# Side-chain requirements of a minibinder against a Cellvibrionales ubiquinone-binding protein

The surface covered by the binder consisted of strands, their adjoining loops and part of a helix, with hydrophobic and charged side chains lying close together. It belonged to a ubiquinone-binding protein from Cellvibrionales, possibly a single domain of it. All structures and outcomes described here were computed, and none was measured in an assay.

Target sequence: MTLIERSALLPHSAEQIFDLVADIERYPEFLEGCVGAHILERTEHSVTATLRLSKGGISHGFTTQNTLKRPECMELKLIEGPFETFSGYWVFRPLGEGACKASLRLQFELAGGLASVAIGKLFDKVALDLVDAVVRRASQKLEPAG

Starting binder sequence: SPNPFSKRALNAKVDELQAEAKRLGVDADTEADLIVFVRYMQETRRILARGFKSEADARREMRSWDRKLAKLVEKYEARLRAA

Predicted complex (target, then binder):
Amino acid sequence: MTLIERSALLPHSAEQIFDLVADIERYPEFLEGCVGAHILERTEHSVTATLRLSKGGISHGFTTQNTLKRPECMELKLIEGPFETFSGYWVFRPLGEGACKASLRLQFELAGGLASVAIGKLFDKVALDLVDAVVRRASQKLEPAG
Amino acid sequence: SPNPFSKRALNAKVDELQAEAKRLGVDADTEADLIVFVRYMQETRRILARGFKSEADARREMRSWDRKLAKLVEKYEARLRAA
């Protein structure tokens, strides 16, 4: 079982960071190991998306349905993938004007026993890197040139 | 030579602050302490977006925030030594 509990302080509003995280189609641009993203359904309150992760000739996809409460939080539930259990949840806490604390709790256990070790390492690495990747992306996209 | 207060140099400072906050465990602390870190990041971003004519001008605008941040870092470094 993998448990990720990570947070970051961001000099950007909760709304800005929420929208960056919810723009799942852009994940291949900044999340190392993510090679594809496909939106199956999008509404104001939900995004169903498939992500494909890859490293070293190993590639696997999974699909989540993400319940959106903009800008406060986002809940990730598994629809399909190589997981016995999977849940995820973001919180975006305002810290005064134009800043926030973004927090992720992500928990999963891969199905398929020992045969999934390489897949497990790929998913663990991407999960550990996710918050830092969002911080770097926000710095690139939300801080204008001087 | 690149301006040390270029977009690149000041963005690197924001990255340093986020890493330092994480190392010091500020993420798990009081809202008042978190606000010092985010206000420092916001002021840095504001200077980058607006621009500045010299390093001396930028440092002058940040002086009071530099002092607040230094005190906060000392506070959390002392906590880490005591733990």

The 83-residue binder met the target through its first two helices. Each mutant was built on and compared with the reference, the best design up to that point.

## 1. Q18D

Introducing Q18D brought a decline in predicted binding. In the binder's first helix, Q18 had hydrogen-bonded to the backbone of target L9, whereas the mutant could not be placed reliably. A negative charge may have been unwelcome near that backbone and target D132.

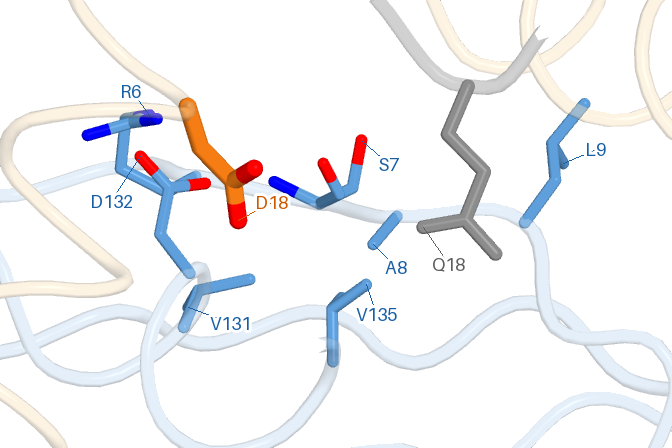
Q18D overlaid on the earlier pose near target L9, D132 and V135, with the old side chain gray, the new one orange and target residues blue. Dashes in these pictures mark polar contacts in a single prediction; a bond that most other predictions lack is treated as absent in the text.

## 2. E31R

Compared with the reference, E31R showed a large loss of predicted affinity. E31, in the second helix, had formed a salt bridge with target R93. The mutant's placement was uncertain, plausibly because reversing the charge turned attraction into repulsion.

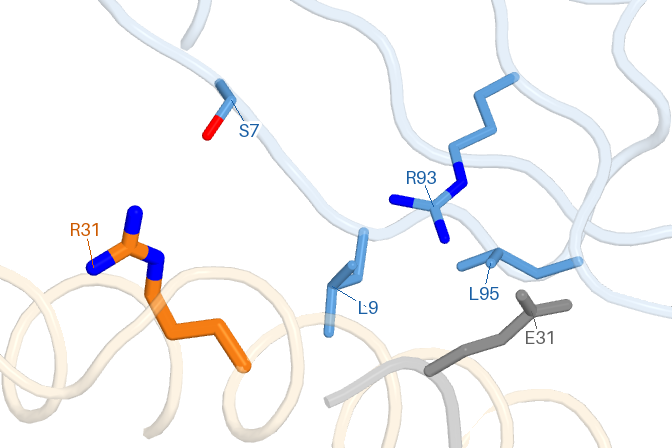
E31R overlaid on the earlier pose beside target R93 and L95.

## 3. L34Q

L34Q was predicted to improve binding greatly, and became the reference. Both side chains at this second-helix position lay against target L9 and L95, while binder E31 lost its salt bridge and binder F37 its contact with target L9. These changes did not explain the gain, although a polar amide may have suited the proximity of target R93 and K101.

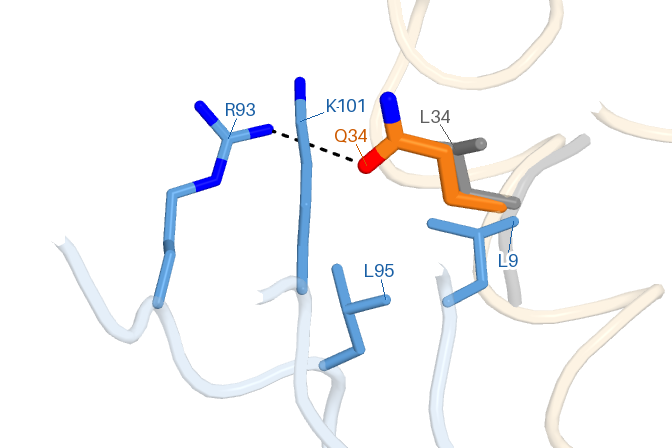
L34Q among target L9, R93, L95 and K101.

## 4. R45I

In the model, R45I seemed to diminish affinity sharply. Further along the second helix, R45 had rested against target P11, H12 and P144 and hydrogen-bonded to the backbone of L142. Isoleucine kept only the proline contacts, suggesting that arginine's reach and polar tip mattered.

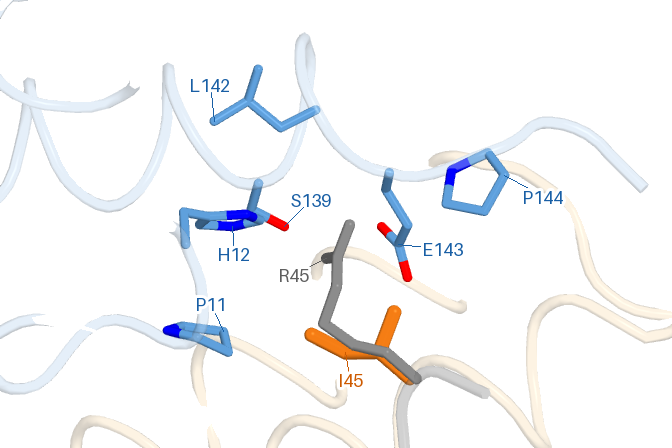
R45I with target P11, H12, L142 and P144.

## 5. T44I

According to the model, T44I likely enhanced binding, and it was carried forward alongside L34Q. Neither residue touched the target consistently, so any benefit was presumably indirect. Isoleucine may have stabilized the second helix or its packing within the binder.

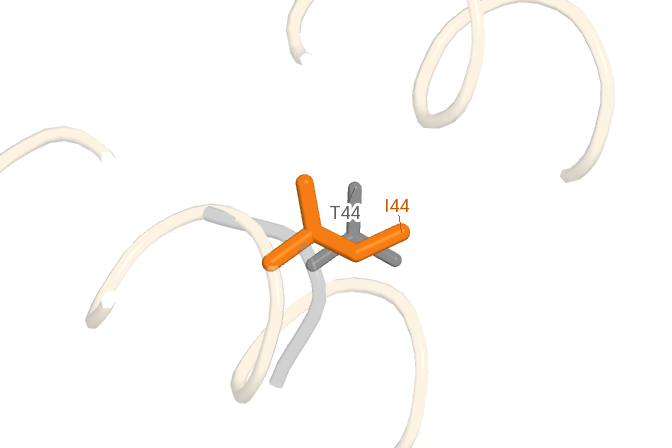
T44I, with no target residue near enough to be drawn.

## 6. M41L

Predicted affinity following M41L turned out lower. Leucine preserved this second-helix position's contact with target P11, and binder V26 gained one with target L9. The contacts left the decline unexplained, but flexible, unbranched methionine may have fitted the proline better.

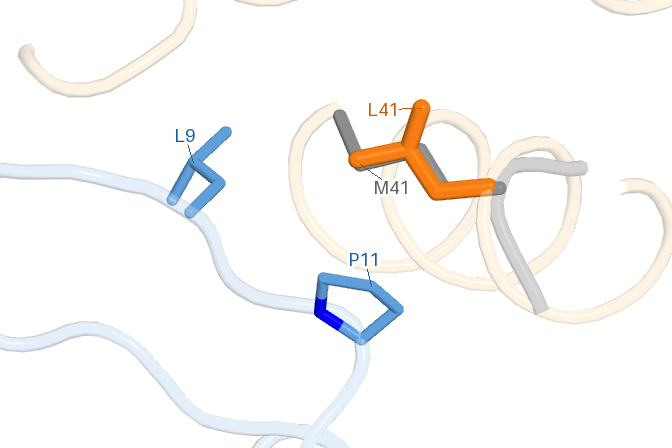
M41L beside target L9 and P11.

## 7. R45F

Introducing R45F produced a steep decline in predicted binding. The ring lay against target P11, S139 and P144, but lost arginine's contact with H12 and its hydrogen bond to L142. As with isoleucine, hydrophobic bulk apparently could not replace a hydrogen-bond donor.

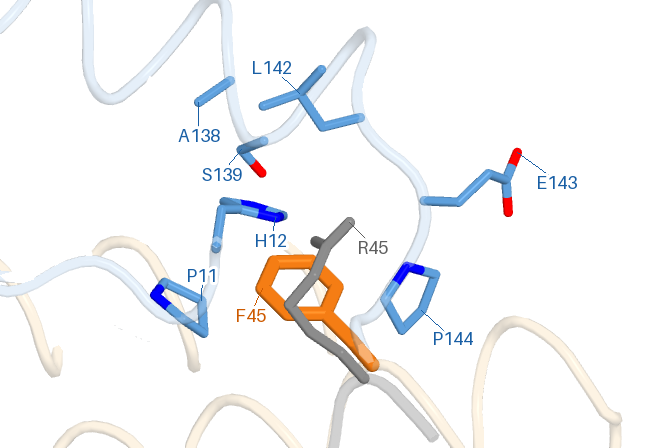
R45F with target P11, S139, L142 and P144.

## 8. Q34M

Relative to the reference, Q34M showed a loss of predicted affinity. Methionine touched target L9 and L95 just as glutamine had. Since leucine had also fared worse, the position seemed to favor polarity despite its hydrophobic partners.

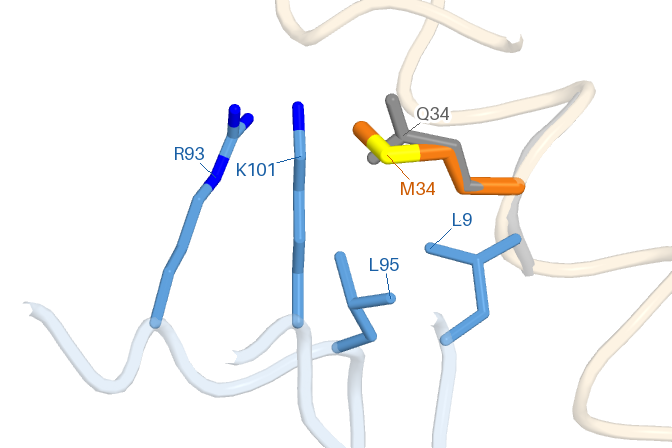
Q34M beside target L9 and L95.

## 9. R46W and A49V

R46W with A49V probably impaired binding, as modelled. Late in the second helix, R46 had grazed target P144, whereas tryptophan lay against G146; valine retained alanine's contact with P144. Binder M41 gained target L9, and binder Q18 lost target V135. Added bulk may have shifted the binder, but neither mutation could be blamed individually.

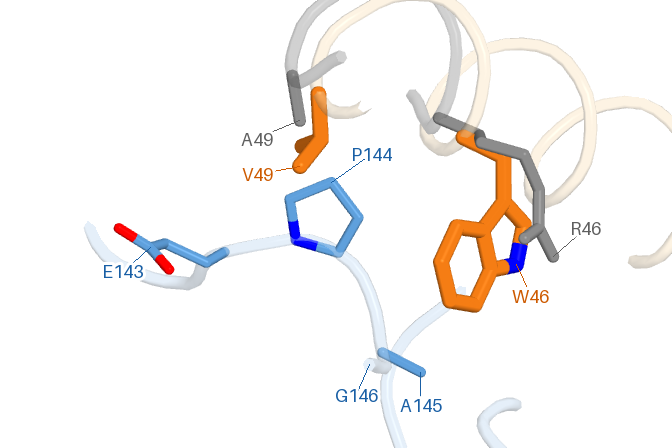
R46W and A49V near target P144 and G146.

## 10. M41I and R46Y

M41I with R46Y seemed to diminish predicted affinity greatly. Isoleucine still touched target P11, while tyrosine only brushed P144, A145 and G146. Binder V38 exchanged target L9 and L95 for L10 and P11, and binder Q18 lost target V135. This suggested displaced central packing, although the two mutations' effects were inseparable.

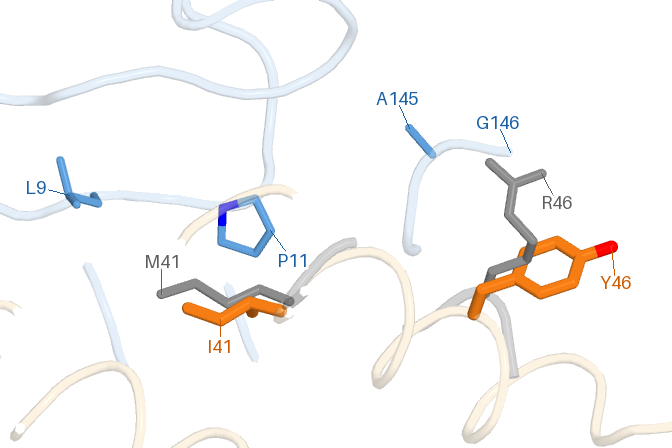
M41I and R46Y with target L9, P11, A145 and G146.

## 11. M41E

From the model, M41E likely weakened binding severely. Glutamate still touched target P11, but binder Q18 lost its hold on target L9 and V135, and binder R45 its hydrogen bond to target L142. A charge in this hydrophobic setting probably unsettled the wider interface.

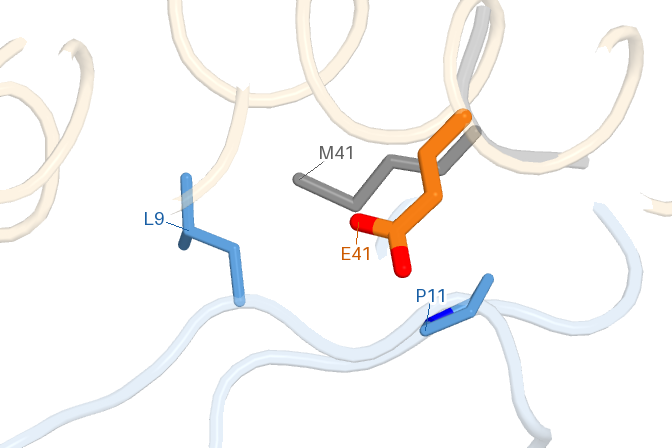
M41E next to target L9 and P11.

## 12. R50N

Predicted affinity following R50N was essentially unchanged, and the reference was retained. Asparagine gave up arginine's hydrogen bond to the backbone of target G146, while binder K22 gained contact with target R6. A bond to the presumably mobile end of the target chain may have been worth little.

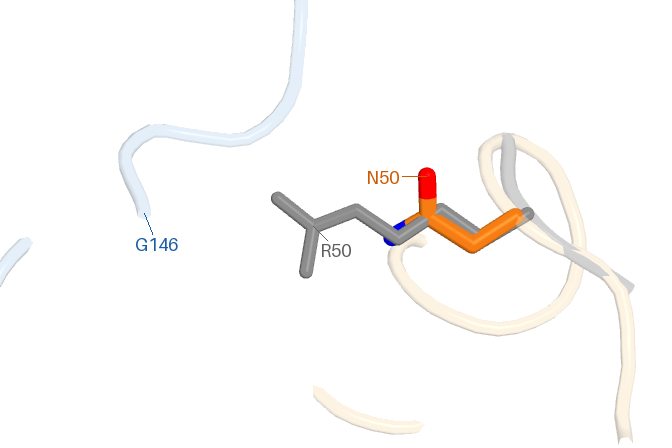
R50N near target G146.

## 13. Q34F and R50Y

Introducing Q34F with R50Y led to a large decline in predicted binding. Glutamine had touched target L9 and L95, and arginine had bonded to G146, but the mutant had no dependable bound arrangement. The earlier substitutions made a bulky ring at binder position 34 the likelier cause, though neither mutation was tested alone.

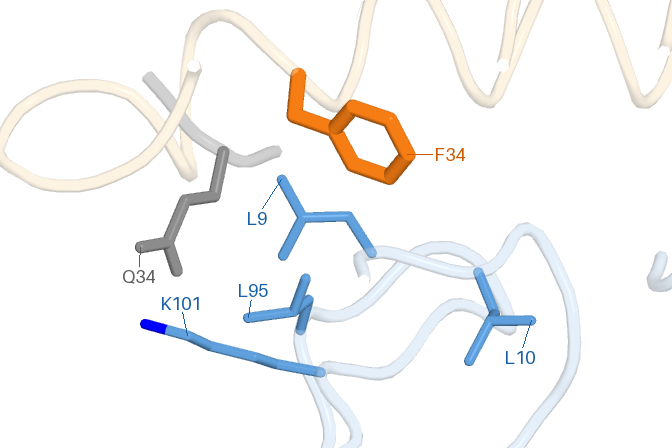
Q34F among target L9, L10, L95 and K101.

## 14. Q18G

Against the reference, Q18G showed little change in predicted affinity and was not adopted. Glycine gave up both the hydrogen bond to target L9 and the contact with V135. The earlier Q18D decline therefore more likely reflected aspartate itself than the loss of glutamine.

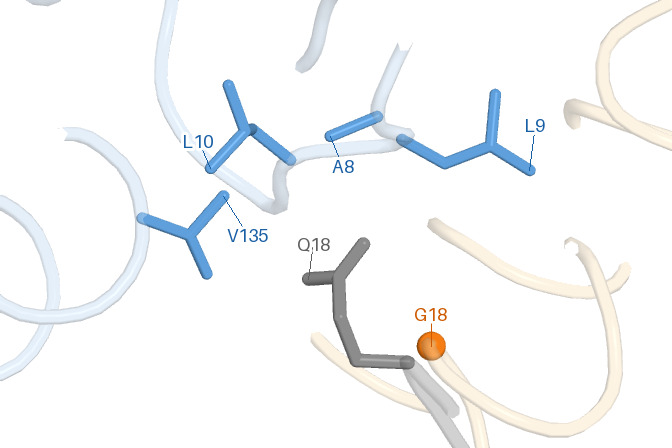
Q18G near target L9 and V135.

## 15. R45I in the T44I background

R45I, now made alongside T44I, was predicted to impair binding. Isoleucine again kept target P11 and P144 but lost H12 and the L142 hydrogen bond, and binder A49 slipped off target P144. The penalty was smaller than before, but still pointed to a need for arginine's length and polarity.

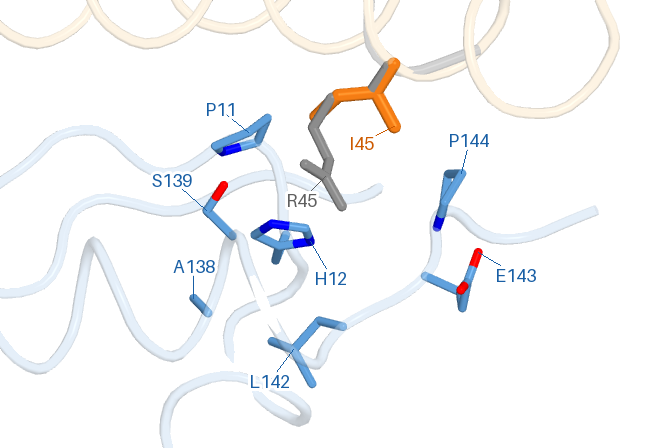
R45I among target P11, H12, L142 and P144.

## 16. R39N

R39N seemed to leave predicted affinity intact, and the reference stood. R39, in the second helix, had hydrogen-bonded to the backbone of target E97, whereas asparagine made no lasting contact. Water could probably satisfy that loop about equally well.

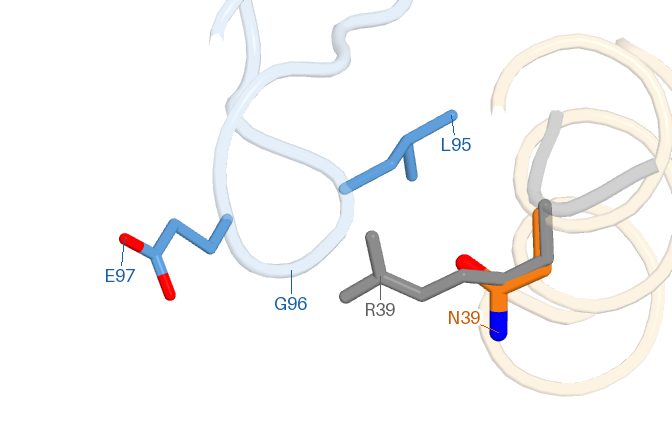
R39N near target L95, G96 and E97.

## 17. V14Q and D29T

In the model, V14Q with D29T likely enhanced binding, and both were kept. In the first helix, glutamine grazed target P11 and S139, which valine had not steadily reached; loop position 29 stayed clear of the target with either residue.

Binder V26 gained contacts with target S7 and L9, and binder K22 with target R6. Binder D27 lost its contact with target L9 and its backbone hydrogen bond to K101, and binder Q34 lost target L95. The loop may have settled more favorably, but neither mutation could be credited alone.

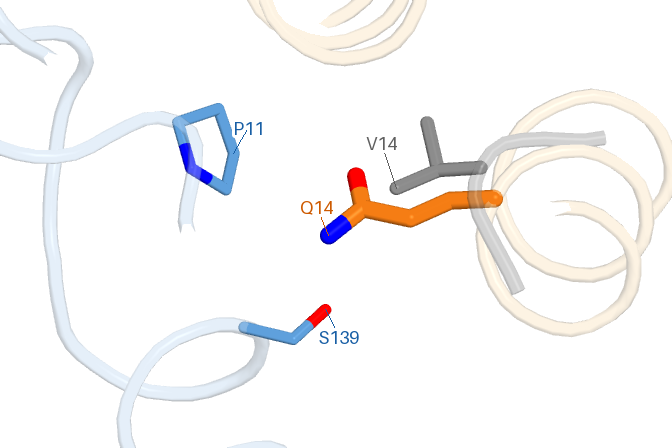
V14Q near target P11 and S139.

## The resulting design

The best design carried V14Q, D29T, L34Q and T44I. It was predicted to bind far better than the starting binder, with a confidently modelled interface.

Final binder sequence: SPNPFSKRALNAKQDELQAEAKRLGVDATTEADQIVFVRYMQEIRRILARGFKSEADARREMRSWDRKLAKLVEKYEARLRAA

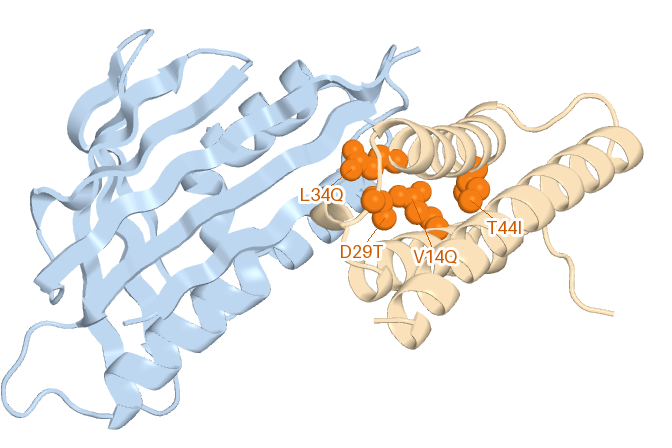
The final complex, with the target pale blue, the binder pale orange and side chains that differ from the start shown as orange spheres.

## What the predictions favored on this target

The modelled interface centered on target L9, L95 and P11, covered by hydrophobic binder residues V26, I35, F37, V38 and M41. Around them, binder K22, D27 and E31 paired with target D132, K101 and R93, respectively, and binder Q42 bonded to the backbone of target E97 and G98. Most of these binder positions were never varied.

Among those tested, the predictions favored glutamine at 34, flexible methionine at 41 and arginine at 45, which finally hydrogen-bonded to target S139. They also favored isoleucine at 44 and the V14Q and D29T pair, which made little direct contact. The hydrogen bonds from binder positions 18, 39 and 50 appeared individually dispensable.

The predictions argued against negative charge at binder positions 18 and 41, positive charge at 31, and hydrophobic replacements at 34 and 45. Branching at 41 was also disfavored, as were aromatic residues at 46, though these were tried only alongside other mutations.